Researcher: The target is the muconolactone isomerase domain-containing protein from Methylibium sp. Pch-M.

Target sequence: MVPGSGGACRRARWQGNPRARAGGDAPKVAASSFRRRPMQVLLHAHLRKPDRMSNQEFFGAWKQESAAVAAGVAAGVIHKVWKVPGRYEVVAIVEVESVEQIDALTHSLPLFKLGYDFMCDFQWTLLGSYEEWSQRLEGLAAG

Starting minibinder: DEDSEEILAKIFFLIAILQVAKSGKLQKVILKLFRKLGSEEKKEFIEYLKKNYPDNPNIQDLLKEIEKEL

Structure prediction before any mutation:
């Protein structure tokens, strides 16, 4: 027994929900561009080369990683990337709309896909707009 | 200049992101890379997407765009 379900009406509303065809005039998520500002996250990536790994293997894997990074830059996923001189370390600003994108990016990088994740130490730090913080300080300072 | 293996590595990385992030810019970069593949690699890539992401709406949208370029 289905109490409270106007069964036929609910099925008609399900099948008659033209949200897909009205997506152009009332898109729920994409239309909120002023609220959909991408989050910027800072990546500090450190590679710890194993003693037994040859330079050829280590830098060969990094070369494949670098090609993917270049594609991420071209696609706008990676805003900027730097190599830290003198260390096996990279610093990047990555733009994401969700935490799932951090995992998707990380797990899809060639170093992870090739099984070299054991030598990777990735640290992610969320970054906020300082200008927005400065504006909030006006209210906070006023008490 | 780029060989197919490098192109595919880039595409697979971007596909993994596209499946969780709807993005026209990402889709366009994937299509640009796809156009550089040879005919056999294009067929294999299309089959790969259909097999591994049959119900993903972002990937299905990409497949529609790929089919327009046939």
């Amino acid at each position: 027994m289905v109490p409270g379900s106007g069964g036929a009406c609910r099925r008609a509303r399900w099948q008659g929900n033209p949200r897909a065809r009205a997506g152009g005039d009332a898109p729920k998520v994409a239309a909120s561009s002023f609220r959909r500002r991408p989050m910027q996250v800072l990546l500090h990536a450190h590679l710890r080369k194993p003693d037994r790994m040859s330079n050829q293997e280590f830098f060969g894997a990094w070369k494949q990683e670098s090609a993917a990074v270049a594609a991420g830059v071209a696609a706008g996923v990676i805003h900027k990337v730097w190599k830290v001189p003198g260390r096996y370390e990279v610093v990047a600003i990555v733009e994401v709309e969700s935490v799932e994108q951090i995992d998707a990016l990380t797990h899809s990088l060639p170093l992870f896909k090739l099984g070299y994740d054991f030598m990777c130490d990735f640290q992610w730090t969320l970054l906020g707009s300082y200008e927005e913080w400065s504006q909030r300080l006006e209210g906070l300072a006023a008490g | 200049d780029e060989d197919s293996e490098e192109i595919l590595a880039k595409i697979f990385f971007l596909i993994a992101i596209l499946q969780v992030a709807k993005s026209g810019k990402l889709q366009k970069v994937i299509l640009k890379l796809f156009r550089k593949l040879g005919s056999e690699e294009k067929k294999e890539f299309i089959e790969y997407l259909k097999k591994n992401y049959p119900d993903n709406p972002n990937i299905q949208d990409l497949l529609k765009e790929i089919e327009k370029e046939l």

Modeller: All structures and outcomes here are computed predictions, with no binding measurements behind them.

Researcher: The first step changes binder leucine 14 to methionine, alanine 16 to valine and lysine 25 to leucine. The start has no reliable placement on the target, so its contacts are unknown. Is this variant tighter or looser?

Modeller: Looser, by prediction. It also lacks a clear placement, so contacts cannot explain why.

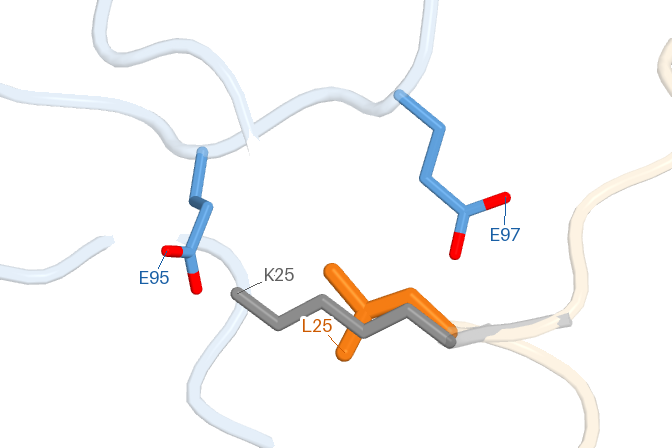
Lysine 25 to leucine near target Glu95 and Glu97, old binder overlaid on the new pose, with the old side chain gray, the new orange and target residues blue. Each close-up shows one of several predicted models, with close polar atoms joined by dashes; the discussion ignores those that don't recur across predictions.

Researcher: Weaker or stronger: the starting binder with lysine 10 to threonine, alanine 16 to isoleucine and lysine 25 to glutamate?

Modeller: Predicted weaker. Two positive charges go, but there is no dependable interface to interpret.

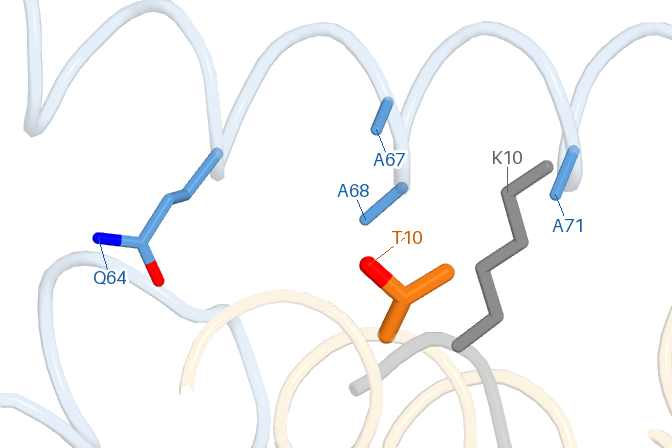
Lysine 10 to threonine, with target Gln64, Ala67, Ala68 and Ala71.

Researcher: What happens with phenylalanine 13 to leucine, leucine 14 to arginine and leucine 26 to phenylalanine?

Modeller: Modelled binding gets weaker. Where the binder sits remains uncertain, as does the cause.

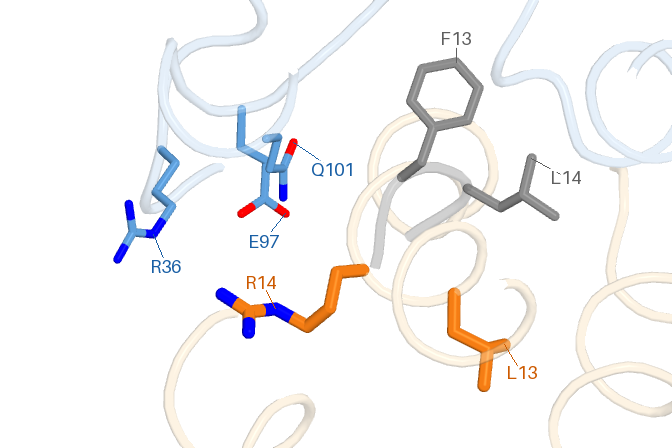
Leucine 14 to arginine and phenylalanine 13 to leucine, overlaid, with target Arg36, Glu97 and Gln101.

Researcher: Does lysine 25 to arginine, in helix 2, improve the fit?

Modeller: No, predicted binding is about unchanged, so the start remains the working design. A definite pose does emerge: Arg25 hydrogen-bonds to the backbone of target Val73 and Ala74 and lies against Ala75 and Gly76. Arginine offers several donors for backbone carbonyls, yet that brings no clear gain here.

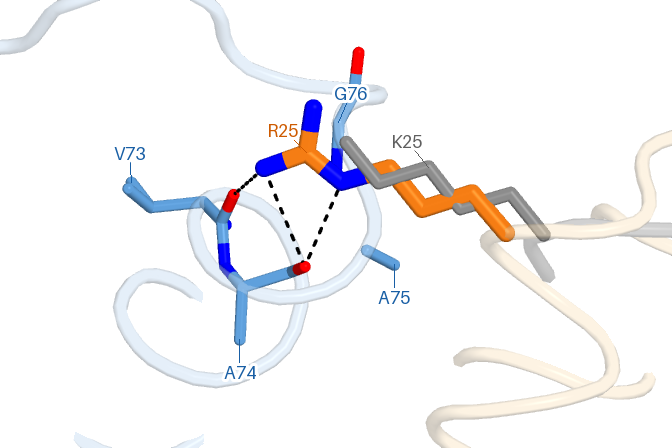
Lysine 25 to arginine, with target Val73 through Gly76.

Researcher: Characterise the effect of leucine 14 to aspartate, in helix 1.

Modeller: Unfavourable: computed binding suffers. Aspartate is a poor helix former, which may matter, but there are no trustworthy contacts to consult.

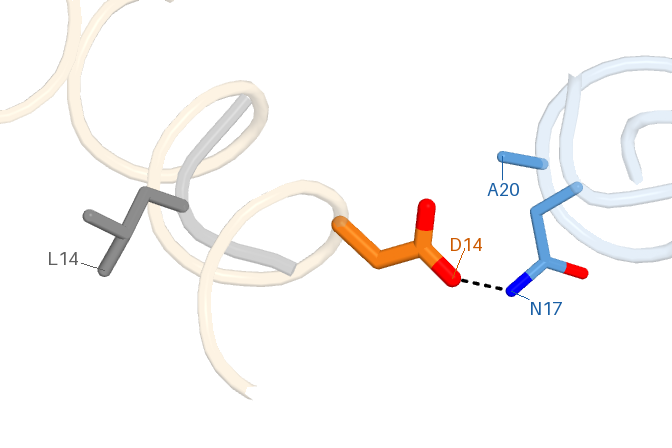
Leucine 14 to aspartate, overlaid, with target Asn17 and Ala20.

Researcher: Give a verdict on leucine 14 to glutamate, alanine 16 to valine and valine 29 to glutamate: tighter, looser or the same?

Modeller: Predicted looser. Two hydrophobic side chains become acidic, but the docking stays unresolved and the reason open.

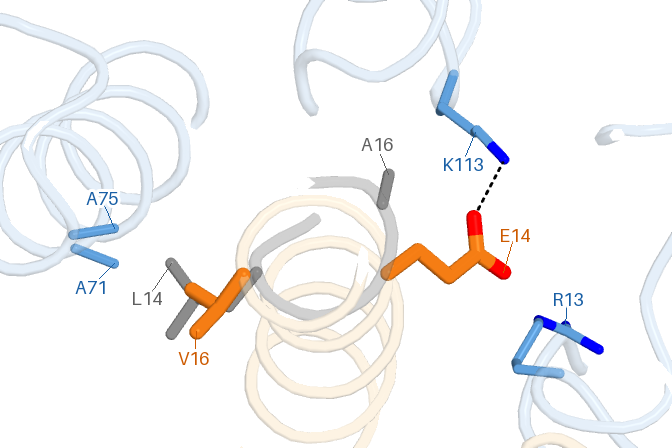
Leucine 14 to glutamate and alanine 16 to valine, overlaid, with target Arg13, Ala71, Ala75 and Lys113.

Researcher: Is the binder tighter or looser with alanine 21 to lysine, in the loop after helix 1?

Modeller: Far tighter in the prediction, and this becomes the working design. The binder now has a defined position, with Lys21 against target Gln101. Its reach, and its positive charge near an acidic part of the target, may help settle that position.

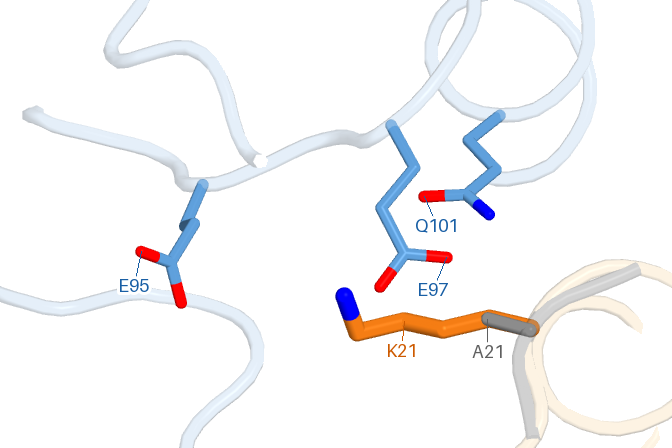
Alanine 21 to lysine, overlaid, with target Glu95, Glu97 and Gln101.

Researcher: Next come phenylalanine 13 to methionine, isoleucine 17 to tryptophan and leucine 26 to lysine. Phe13 touches target Ala68, Leu105, Ser108 and Leu109; Ile17 touches target Val77 and Leu105; Leu26 also meets Val77. Weaker or stronger?

Modeller: Predicted far weaker, and the defined pose disappears. Removing a ring, adding bulk and introducing charge could each disturb this hydrophobic patch.

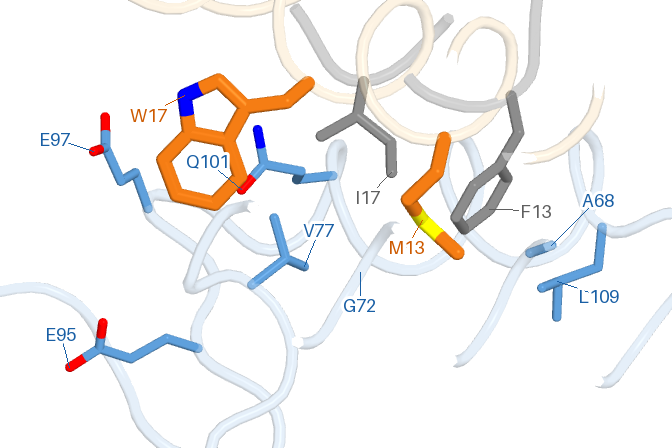
Phenylalanine 13 to methionine and isoleucine 17 to tryptophan, with target Ala68, Val77, Gln101 and Leu109.

Researcher: What happens with valine 20 to glycine? Val20 rests against target Glu100 and Gln101, and its backbone hydrogen-bonds to the latter.

Modeller: Modelled binding gets much weaker, with no reliable placement left. Glycine has no side chain to pack and probably loosens the end of helix 1.

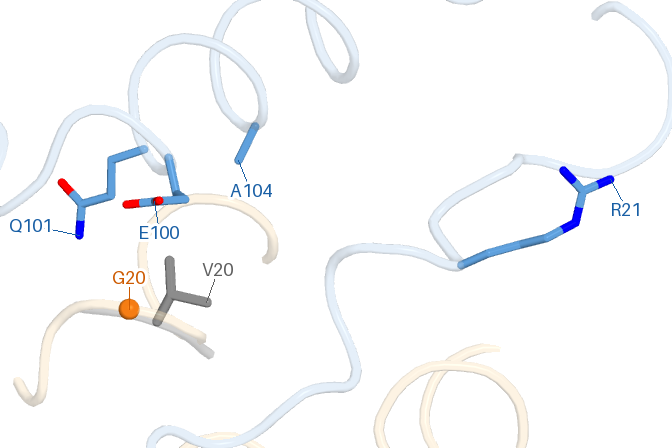
Valine 20 to glycine, with target Arg21, Glu100, Gln101 and Ala104.

Researcher: Take glutamate 2 to tyrosine, lysine 10 to methionine and lysine 25 to arginine. Glu2 has no lasting contact, Lys10 touches target Ala67 and Ala71, and Lys25 touches target Ala75 and Gly76. Does complementarity improve?

Modeller: Yes, predicted binding improves greatly, and all three join Lys21 in the working design. Tyr2 reaches target Ala67, Met10 covers the same alanines as the lysine did, and Arg25 adds hydrogen bonds to the target backbone at Val73 and Ala74. As the pose shifts, binder Glu6 gains a salt bridge to target Lys63, and binder Val29 meets target Ala74. Uncharged side chains plausibly suit the alanines better, but no substitution can be credited alone.

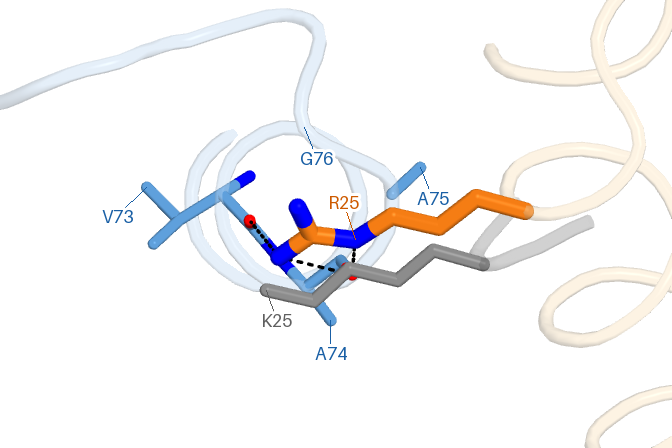
Lysine 25 to arginine, with target Val73, Ala74, Ala75 and Gly76.

Researcher: Characterise glutamate 5 to aspartate, leucine 14 to tyrosine and phenylalanine 45 to alanine. Glu5 touches target Cys9 and hydrogen-bonds to Gln64, Leu14 meets target Ala71, and Phe45, in helix 3, leans on target Trp14.

Modeller: Very unfavourable, by prediction. Tyr14 hydrogen-bonds to the backbone of target Ala71, but Asp5 only touches Gln64 and Ala45 loses Trp14. The binder shifts, giving up its hydrogen bonds to target Gln101 and Val73. The losses apparently outweigh the new contacts.

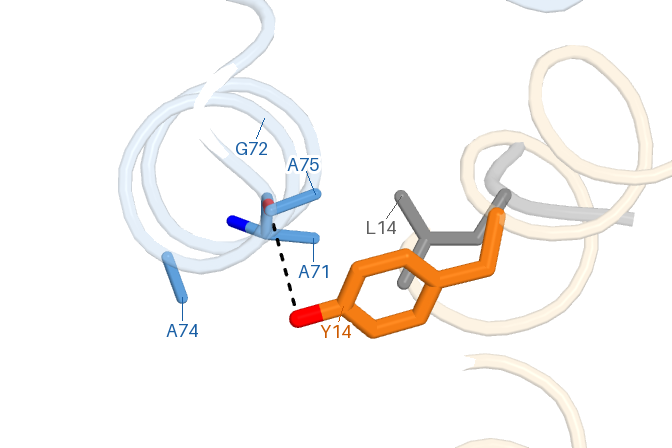
Leucine 14 to tyrosine, with target Ala71, Gly72, Ala74 and Ala75.

Researcher: What is the verdict on tyrosine 2 to leucine, glutamate 5 to threonine and methionine 10 to valine? Between them, the old residues contact target Cys9, Gln64, Ala67 and Ala71.

Modeller: Looser, as modelled. Leu2 keeps target Ala67, Thr5 has no stable partner, and Val10 trades target Ala71 for Ala68 as the pose moves. Shorter, beta-branched residues may both reach less well and destabilise helix 1.

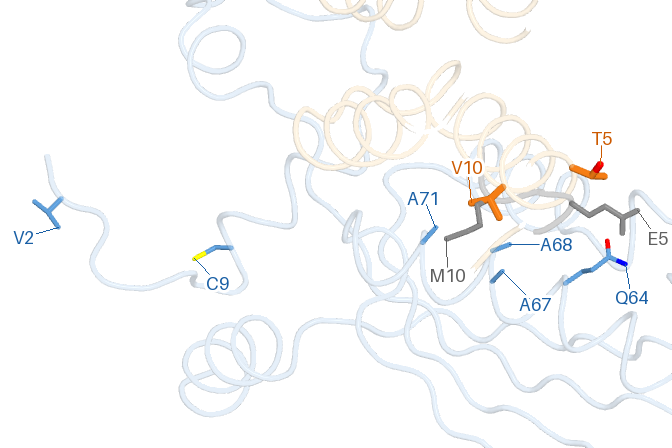
Methionine 10 to valine and glutamate 5 to threonine, with target Cys9, Gln64, Ala67, Ala68 and Ala71.

Researcher: Consider lysine 21 to alanine, arginine 25 to asparagine and glutamate 41 to tyrosine. Lys21 now forms a salt bridge with target Glu97, Arg25 bonds to the target backbone, and Glu41 just grazes target Arg13 and Trp14. Tighter or looser than the working design?

Modeller: Predicted far looser. Ala21 still touches target Gln101 but loses the salt bridge, Asn25 bonds to target Ala74 and Ala75 but not Val73, and Tyr41 finds no steady partner. Losing the two long, positive side chains is the likely cost.

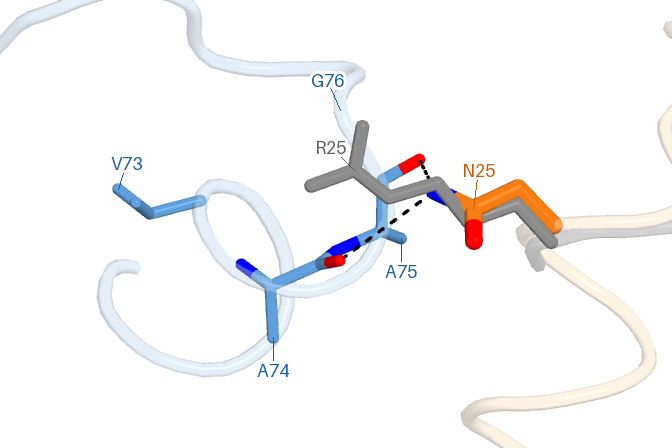
Arginine 25 to asparagine, with target Val73 through Gly76.

Researcher: Weaker or stronger with phenylalanine 13 to alanine? The ring sits among target Ala68, Leu105, Ser108 and Leu109.

Modeller: Far weaker in the prediction. Ala13 reaches only Ser108. This step isolates the ring, suggesting that its hydrophobic packing anchors the interface.

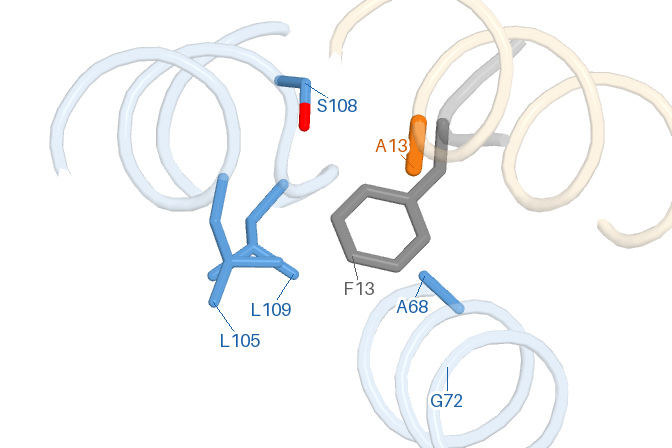
Phenylalanine 13 to alanine, with target Ala68, Leu105, Ser108 and Leu109.

Researcher: What happens with lysine 21 to serine, phenylalanine 45 to methionine and tyrosine 48 to tryptophan? Lys21 contacts target Glu97 and Gln101, while both rings rest on target Trp14.

Modeller: Computed binding gets weaker. Met45 and Trp48 keep that tryptophan contact, Trp48 adds target Gln15 and Gly16, and Ser21 hydrogen-bonds to Gln101. This probably fails to repay the lost salt bridge and the hydrogen bonds lost at binder Val20 and Arg25.

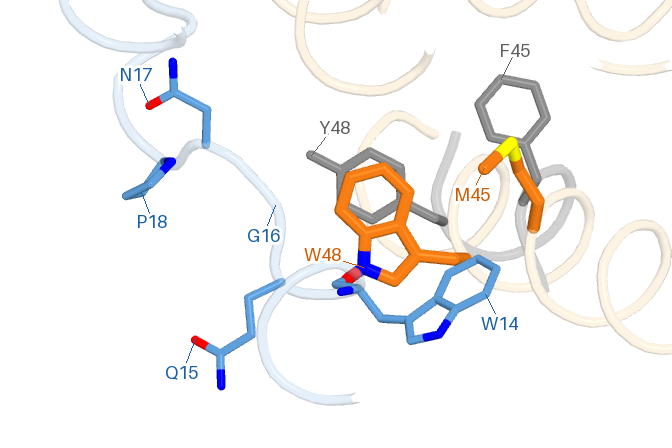
Tyrosine 48 to tryptophan and phenylalanine 45 to methionine, with target Trp14 through Pro18.

Researcher: Do phenylalanine 13 to methionine, leucine 26 to glutamine and phenylalanine 45 to serine improve the fit? On the target, the old residues touch the Leu105 patch, Ala75 and Trp14, respectively.

Modeller: No, predicted binding worsens sharply. The pose shifts, and although Gln26 adds target Val77, Met13 misses target Leu109 and Ser45 leaves Trp14. Lost aromatic packing is a plausible cause, though the effects cannot be separated.

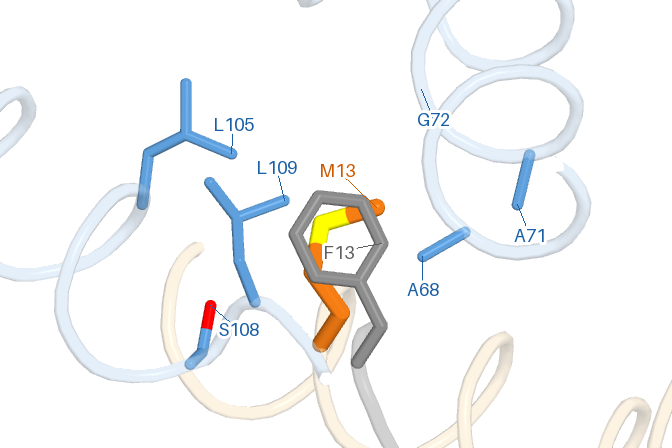
Phenylalanine 13 to methionine, with target Ala68, Leu105, Ser108 and Leu109.

Researcher: Which design is best overall?

Modeller: The one carrying Tyr2, Met10, Lys21 and Arg25, which has a confidently modelled interface and is predicted to bind far better than the start.

Its sequence: DYDSEEILAMIFFLIAILQVKKSGRLQKVILKLFRKLGSEEKKEFIEYLKKNYPDNPNIQDLLKEIEKEL

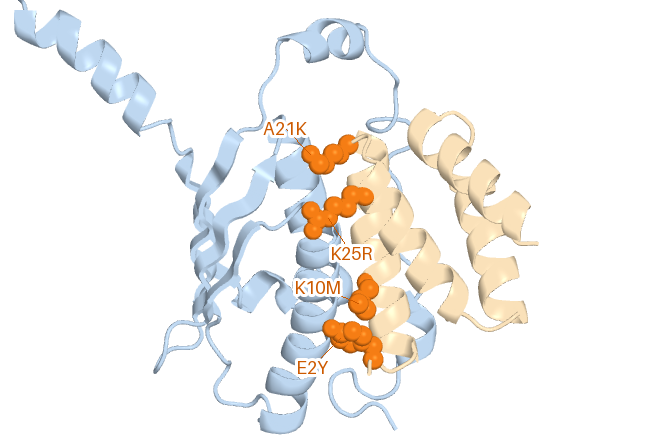
The final complex, target pale blue and binder pale orange, with side chains that differ from the start as orange spheres.

Researcher: What does this target want from a binder?

Modeller: The predictions favour a hydrophobic face on helix 1, with Met10, Phe13, Leu14 and Ile17 against the target's alanine-rich helix and Leu105 patch. Single substitutions give the clearest support to an aromatic ring at binder position 13, a packing side chain such as valine at 20, and lysine at 21, near target Glu97 and Gln101.

Combined substitutions support, less directly, binder Tyr2 and Met10 over target Ala67, binder Glu5 reaching target Gln64, binder Arg25 bonding to the target backbone, and binder Phe45 on target Trp14. The predictions argue against shrinking these side chains, placing glycine at 20 or putting aspartate at 14, and against trading the established contacts for new ones at the edges.